# Designing a minibinder against a DUF3455 domain-containing protein

The target is a DUF3455 domain-containing protein from Cyanophyceae.

Target sequence: MRYTALFTTGLLAALGGSTLAQTDSLPSEIQAPADQQLLLTARAEGDQIYICQAKADAPNQFEWTLKAPEAVLYDERGQEIGHHYGGPSWELQDGSKIVGQLYSRVDAPQPDAIPWLLLQVKSHEGNGELNAINWIQRVNTVGGKAPVTGCDAANQNQEIRVGYSADYYFLGQE

Starting binder sequence: SETEFLARIAREVNQVVEETKGLPALAQFQKAEQFLEDLRDAGKITQSQFDTLMEYVDGQFFNV

Every structure and binding outcome described here comes from prediction, and none has been measured.

## Trial 1: P24N

With P24N, the design ranks higher than the starting sequence. Pro24, in the binder loop before helix 2, rests against the target's Tyr103. Asparagine keeps that contact and adds a hydrogen bond to Tyr103, something a proline side chain cannot offer and a likely source of the gain. This variant becomes the parent sequence.

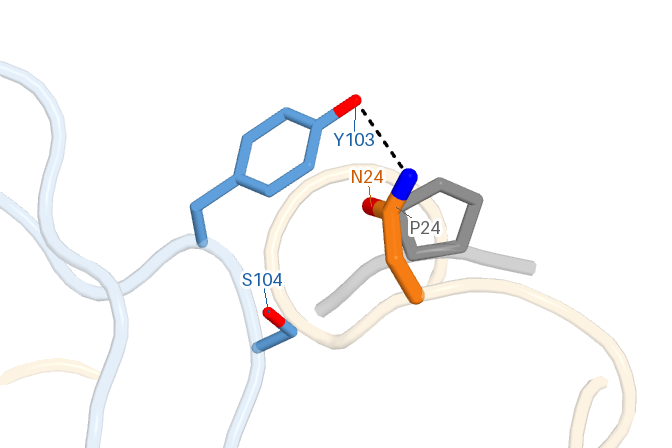
P24N beside target Tyr103 and Ser104, with the old side chain in gray, the new one in orange and the target's residues in blue. These views use one predicted model apiece and draw its polar contacts as dashes; some don't hold up in repeat predictions, and the text doesn't count them.

## Trial 2: Y56W, F62L and V64Y

Together, Y56W, F62L and V64Y score above the parent sequence. In helix 3, Trp56 lies against target Ala56, as the tyrosine did. Leu62 gives up the phenylalanine's contacts with target Gln101 and Leu102 and only grazes Gly87 and Pro88. The terminal Tyr64 sits loosely, without the valine's backbone hydrogen bond to target Arg138, and binder Gln60 and Asn63 lose hydrogen bonds too. The contacts do not explain the gain, but all three substitutions are carried forward.

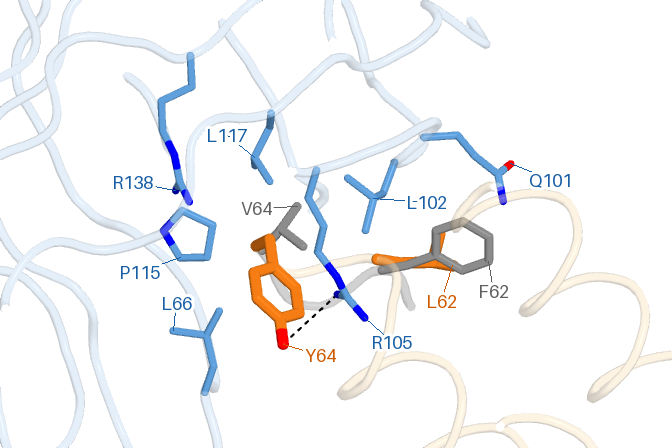
V64Y and F62L, with target residues including Leu66, Gln101, Leu102, Leu117 and Arg138.

## Trial 3: A7E

The A7E variant is expected to be a much weaker binder than the parent sequence. Ala7, in helix 1, fits against Asp57 and Pro59 of a target loop. Glutamate keeps only Pro59, while binder Thr3 leaves that proline and Arg11 loses its hydrogen bond to the Asp57 backbone. A longer, acidic side chain probably suits neither the space nor the nearby charge, and Ala7 stays.

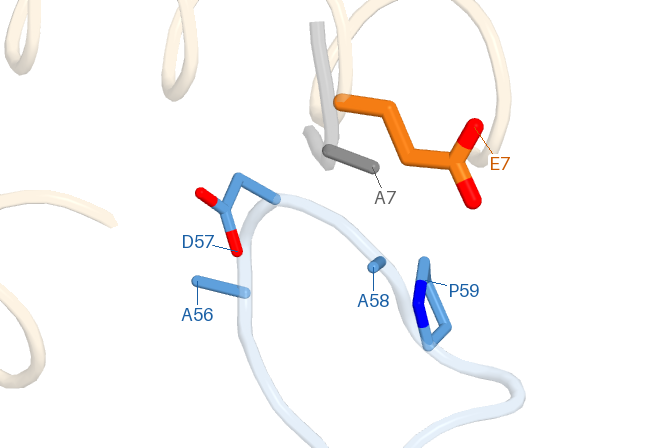
A7E beside target Ala56, Asp57, Ala58 and Pro59.

## Trial 4: A10M, R11K and Y64V

Combining A10M, R11K and Y64V ranks far lower than the parent sequence. In helix 1, Met10 still meets target Ala56 and Asp57, but Lys11 lacks the arginine's hydrogen bond to the Asp57 backbone, and binder Thr3 comes away from Pro59. Val64 settles against target Pro88 and Leu117. The losses point toward helix 1, though no single substitution can be blamed here, and none is kept.

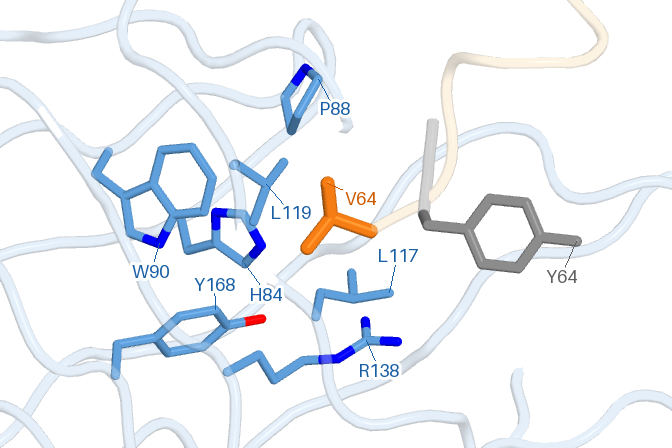
Y64V among target residues including Pro88, Trp90, Leu117, Leu119 and Arg138.

## Trial 5: A7R, F61D and Y64R

A7R, F61D and Y64R leave the design less likely to bind than the parent sequence, by the model. The binder moves on the target: Arg64 forms a salt bridge with target Glu63, the Asp61 backbone bonds to target Arg105, and Leu62 finds target Leu66, Pro88 and Leu102. In helix 1, however, position 7 loses Asp57 and Thr3 loses Pro59. The new contacts apparently fall short of compensating, and the set is dropped.

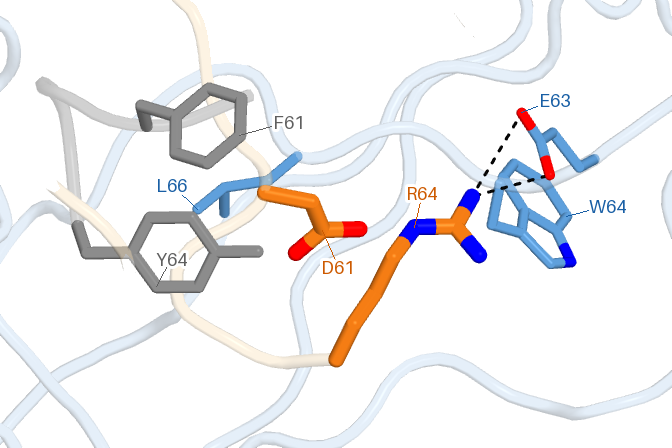
Y64R and F61D near target Glu63, Trp64 and Leu66, with the old binder laid onto the new pose.

## Trial 6: A7R

On its own, A7R scores far below the parent sequence and is discarded. Like glutamate, arginine retains target Pro59 and loses Asp57, even though its charge should complement an aspartate. Since both charges fare badly, size is the likelier problem. The other two substitutions in trial 5 seem to have softened this penalty.

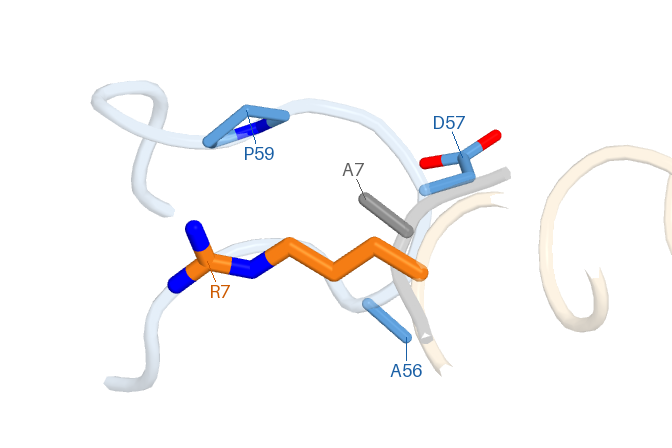
A7R next to target Ala56, Asp57 and Pro59.

## Trial 7: T3K and L62N

The pair T3K and L62N is expected to give a stronger binder than the parent sequence. Lys3 leans on target Pro59, as threonine did. Asn62 replaces a glancing leucine contact with a hydrogen bond to the backbone of Leu102, in a target strand. Nearby, binder Asn63 bonds to the target's Leu66 backbone and touches Lys67, while binder Tyr64 reaches Leu102. The new contacts cluster around position 62, although its effect is not isolated. Both substitutions enter the parent sequence.

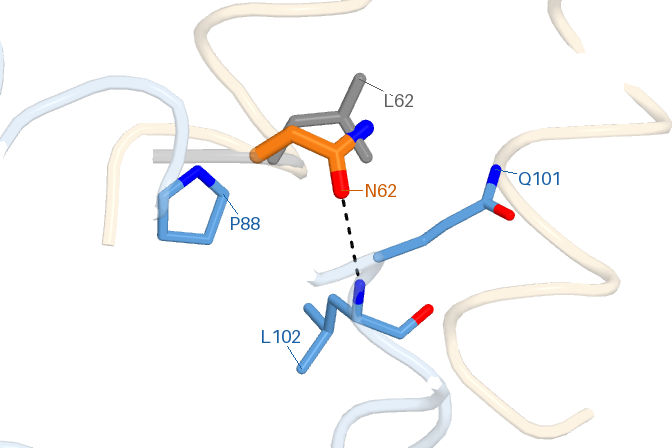
L62N with target Pro88, Gln101 and Leu102.

## Trial 8: A10T and A25V

With A10T and A25V, the design ranks far lower than the parent sequence. Thr10 keeps target Ala56 and Asp57. Val25, in helix 2, keeps target Leu102 and the backbone pairing with Tyr103, and adds Ser104. Farther off, binder Asn63 loses its bond to Leu66 and contact with Lys67, and Tyr64 trades a hydrogen bond to target Arg105 for one to Gln48. Both new residues are beta-branched and may suit these helices less well than alanine. Neither is retained.

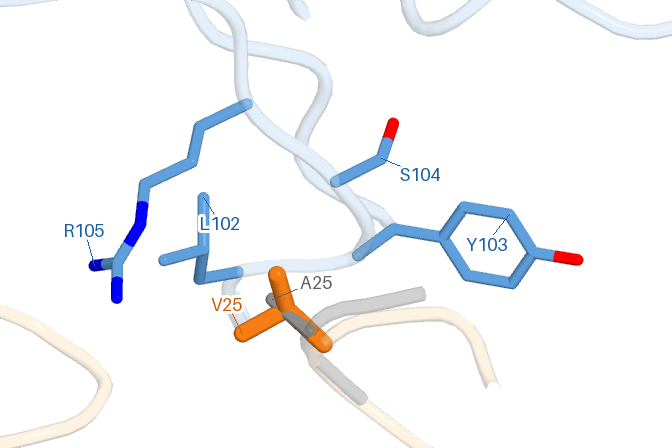
A25V alongside target Leu102, Tyr103, Ser104 and Arg105.

## Trial 9: A7V, A10L and Y64F

A7V, A10L and Y64F together score below the parent sequence. Phe64 nestles among target Pro88, Leu102, Leu117 and Leu119, with backbone hydrogen bonds to Gln48 and Arg138. Val7 preserves the alanine's contacts, but binder Leu10 and Arg11 no longer rest against Asp57, Lys3 leaves Pro59, and Asn62 loses its bond to Leu102. Added bulk on helix 1 may outweigh a well-seated terminus. The parent sequence is unchanged.

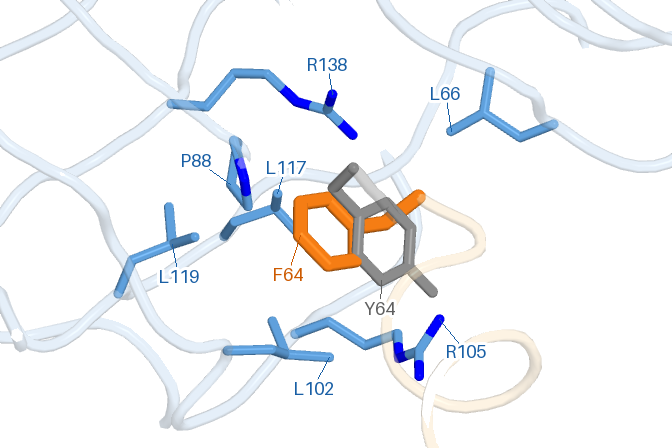
Y64F with target residues including Pro88, Leu102, Leu117, Leu119 and Arg138, the old binder superposed on the new pose.

## Trial 10: A10D

By the model, A10D makes the design much less likely to bind than the parent sequence. Ala10 sits against target Ala56 and Asp57, whereas aspartate loses Ala56 and brings a negative charge close to Asp57. Repulsion is the natural reading. Binder Ala7 also loses Pro59, and Asn62 its hydrogen bond, although Tyr64 gains some hydrophobic contact. Alanine remains.

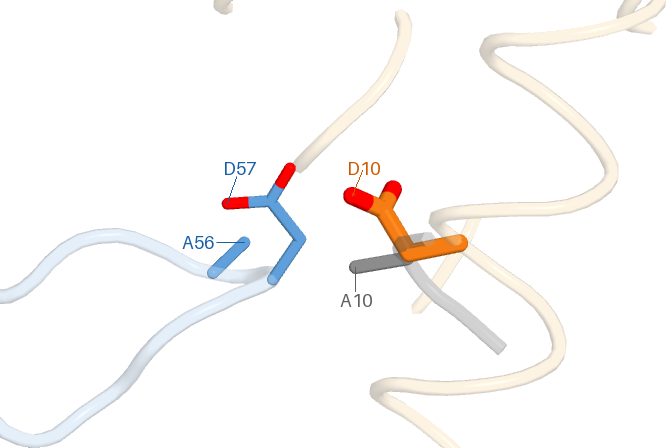
A10D facing target Ala56 and Asp57.

## Trial 11: K3E

K3E ranks about level with the parent sequence. Glutamate lies against target Pro59, just as lysine and threonine do. That contact presumably uses the carbon portion of the side chain, so reversing the charge matters little. Lys3 is kept.

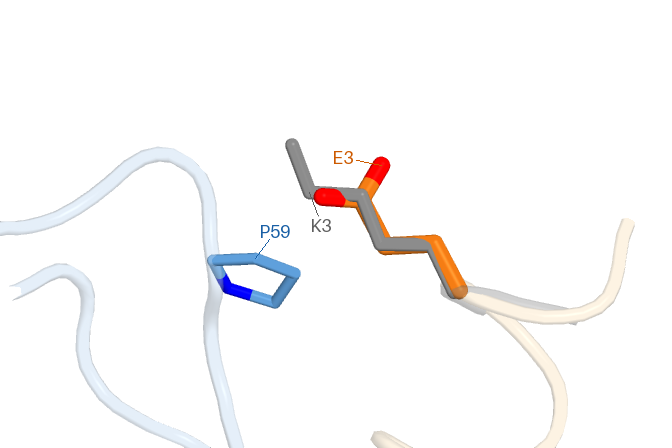
K3E beside target Pro59.

## Trial 12: K3R, A10P and F61T

The variant carrying K3R, A10P and F61T is expected to be a far weaker binder than the parent sequence. Arg3 finds no stable partner, and Thr61 only brushes target Leu102 and Arg105, like the phenylalanine before it. Pro10 still meets target Ala56 and Asp57, but binder Ala7 loses Asp57 and Asn63 loses its bond to Leu66. Proline lacks a backbone amide hydrogen and could distort helix 1, though the other substitutions may contribute. All three are dropped.

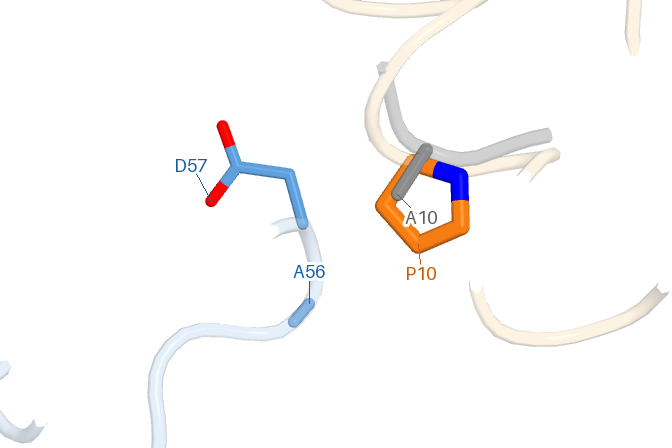
A10P against target Ala56 and Asp57.

## Trial 13: N24V and N62M

N24V with N62M scores far below the parent sequence. Beforehand, binder Asn24 touches target Tyr103 and Asn62 bonds to the Leu102 backbone. The variant cannot be placed reliably on the target, so there are no new contacts to interpret. Losing both hydrogen-bonding amides is a plausible cause, with the share of each unknown. The asparagines stay.

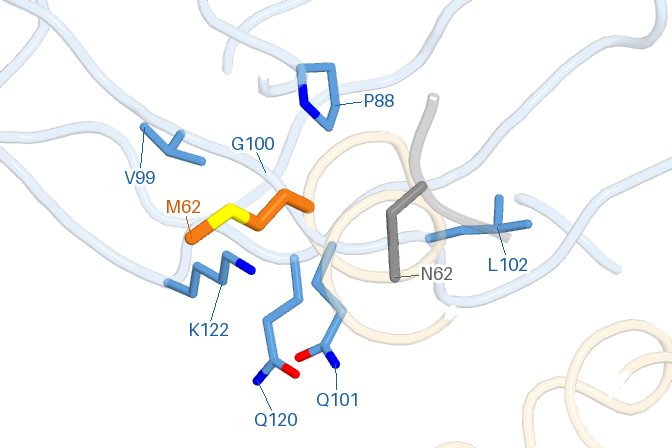
N62M laid onto the earlier design's pose, with target residues including Pro88, Gln101, Leu102 and Gln120.

## Trial 14: A7L

A7L ranks far lower than the parent sequence and is set aside. Leucine maintains contact with target Asp57 and Pro59, but binder Lys3 loses the proline. Acidic, basic and hydrophobic replacements have now each been costly alone, suggesting that position 7 must be small for helix 1 to lie close to this loop.

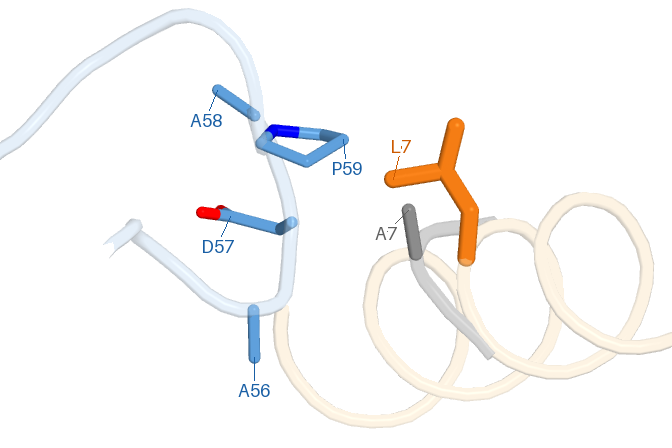
A7L with target Ala56, Asp57, Ala58 and Pro59.

## Trial 15: R11K

The R11K variant is about as likely to bind as the parent sequence, by the model. Lysine stays against target Asp57 but lacks the arginine's hydrogen bond to its backbone. That bond therefore looks dispensable, at least while a long, positive side chain remains beside the aspartate. Arg11 is retained.

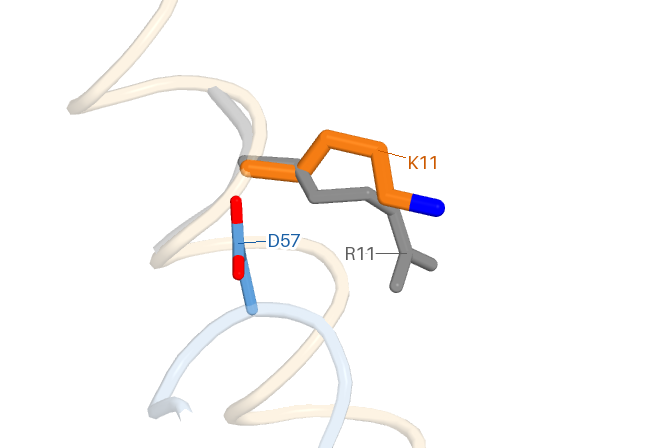
R11K next to target Asp57.

## Trial 16: Y64V

Y64V, restoring the starting residue, scores above the parent sequence and is carried forward. Tyrosine contacts target Leu66, Leu102 and Leu117 and hydrogen-bonds to Arg105, while valine simply sits on Pro88 and Leu117. A compact side chain may fit that hydrophobic patch more easily, though the contacts alone do not explain the gain. With neither R11K nor Y64V harmful alone, A10M becomes the main suspect in trial 4, allowing for the different parent sequence.

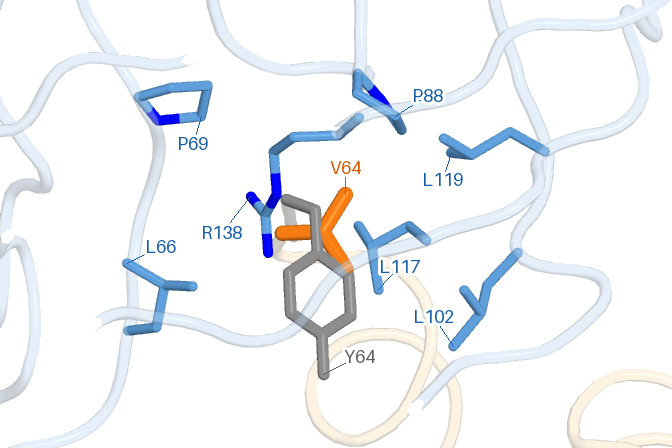
Y64V among target residues including Leu66, Pro88, Leu102 and Leu117.

## Trial 17: F61M

F61M is expected to make a weaker binder than the parent sequence. Phe61, in helix 3, only skims target Leu102 and Arg105, and methionine sits just as lightly on Gln101 and Leu102. Yet binder Asn62 loses its bond to the Leu102 backbone, and Asn63 leaves target Lys67. The ring may help indirectly by positioning its neighbours, and it stays.

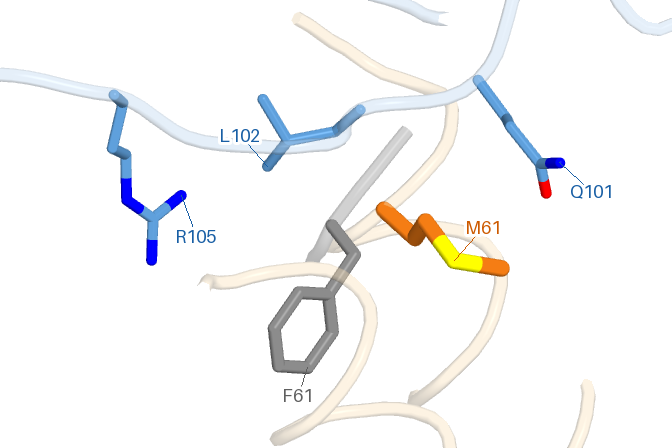
F61M near target Gln101, Leu102 and Arg105.

## Trial 18: L26M

L26M scores much the same as the parent sequence. In helix 2, methionine preserves the leucine's contacts with target Gln101 and Tyr103, including the backbone pairing with Tyr103, and extends to Leu102 and Gln120. The extra reach brings no evident benefit, perhaps because a flexible side chain costs more to order. Leu26 remains.

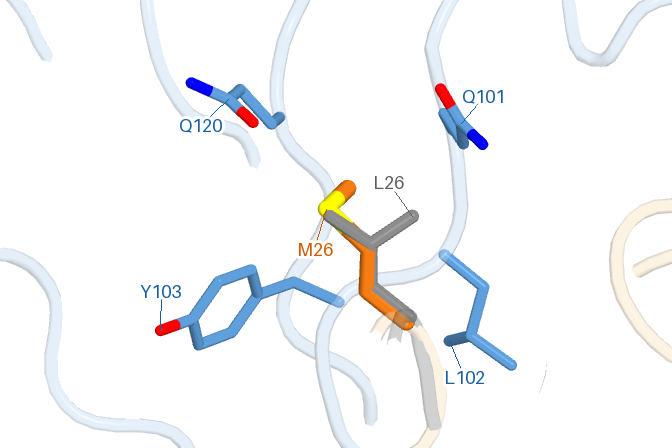
L26M beside target Gln101, Leu102, Tyr103 and Gln120.

## The final design and what the target wants

The best design overall comes from trial 16 and ranks far higher than the start, from which it differs by T3K, P24N, Y56W and F62N.

Final binder sequence: SEKEFLARIAREVNQVVEETKGLNALAQFQKAEQFLEDLRDAGKITQSQFDTLMEWVDGQFNNV

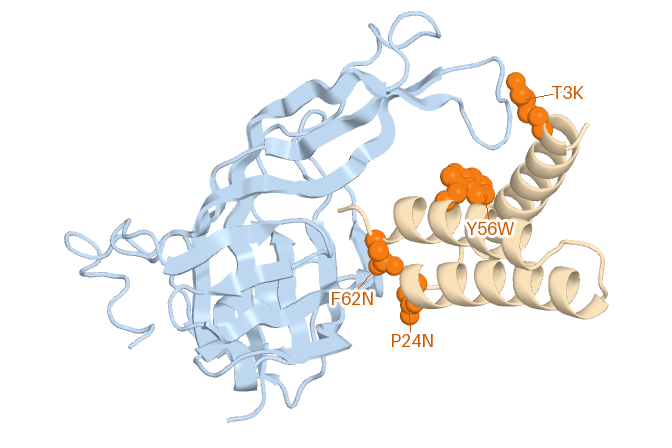
The whole final complex, with the target in pale blue, the binder in pale orange and side chains that differ from the start as orange spheres.

Against the target loop bearing Ala56, Asp57 and Pro59, the predictions favor a helix with alanine at binder positions 7 and 10. Every variant replacing either ranks lower, although at position 10 only aspartate is tested alone. Position 11 accepts arginine or lysine, and position 3 tolerates either charge. Binder Asn14 hydrogen-bonds to Asp57 and Trp56 contacts Ala56, but neither contribution is isolated.

Along the target strand from Gln101 to Tyr103, the predictions favor a hydrogen-bonding asparagine at binder position 24. The backbones of binder Ala25 and Leu26 pair with Tyr103, and methionine serves about equally well at position 26.

At the binder's C-terminus, the favored arrangement has Phe61 beside Asn62 and Asn63, which bond to the backbones of target Leu102 and Leu66, followed by a compact Val64 on target Pro88 and Leu117. Overall, the predictions argue against bulk at positions 7 and 10, an acidic side chain close to target Asp57, and hydrophobic replacement of Asn24 and Asn62 together.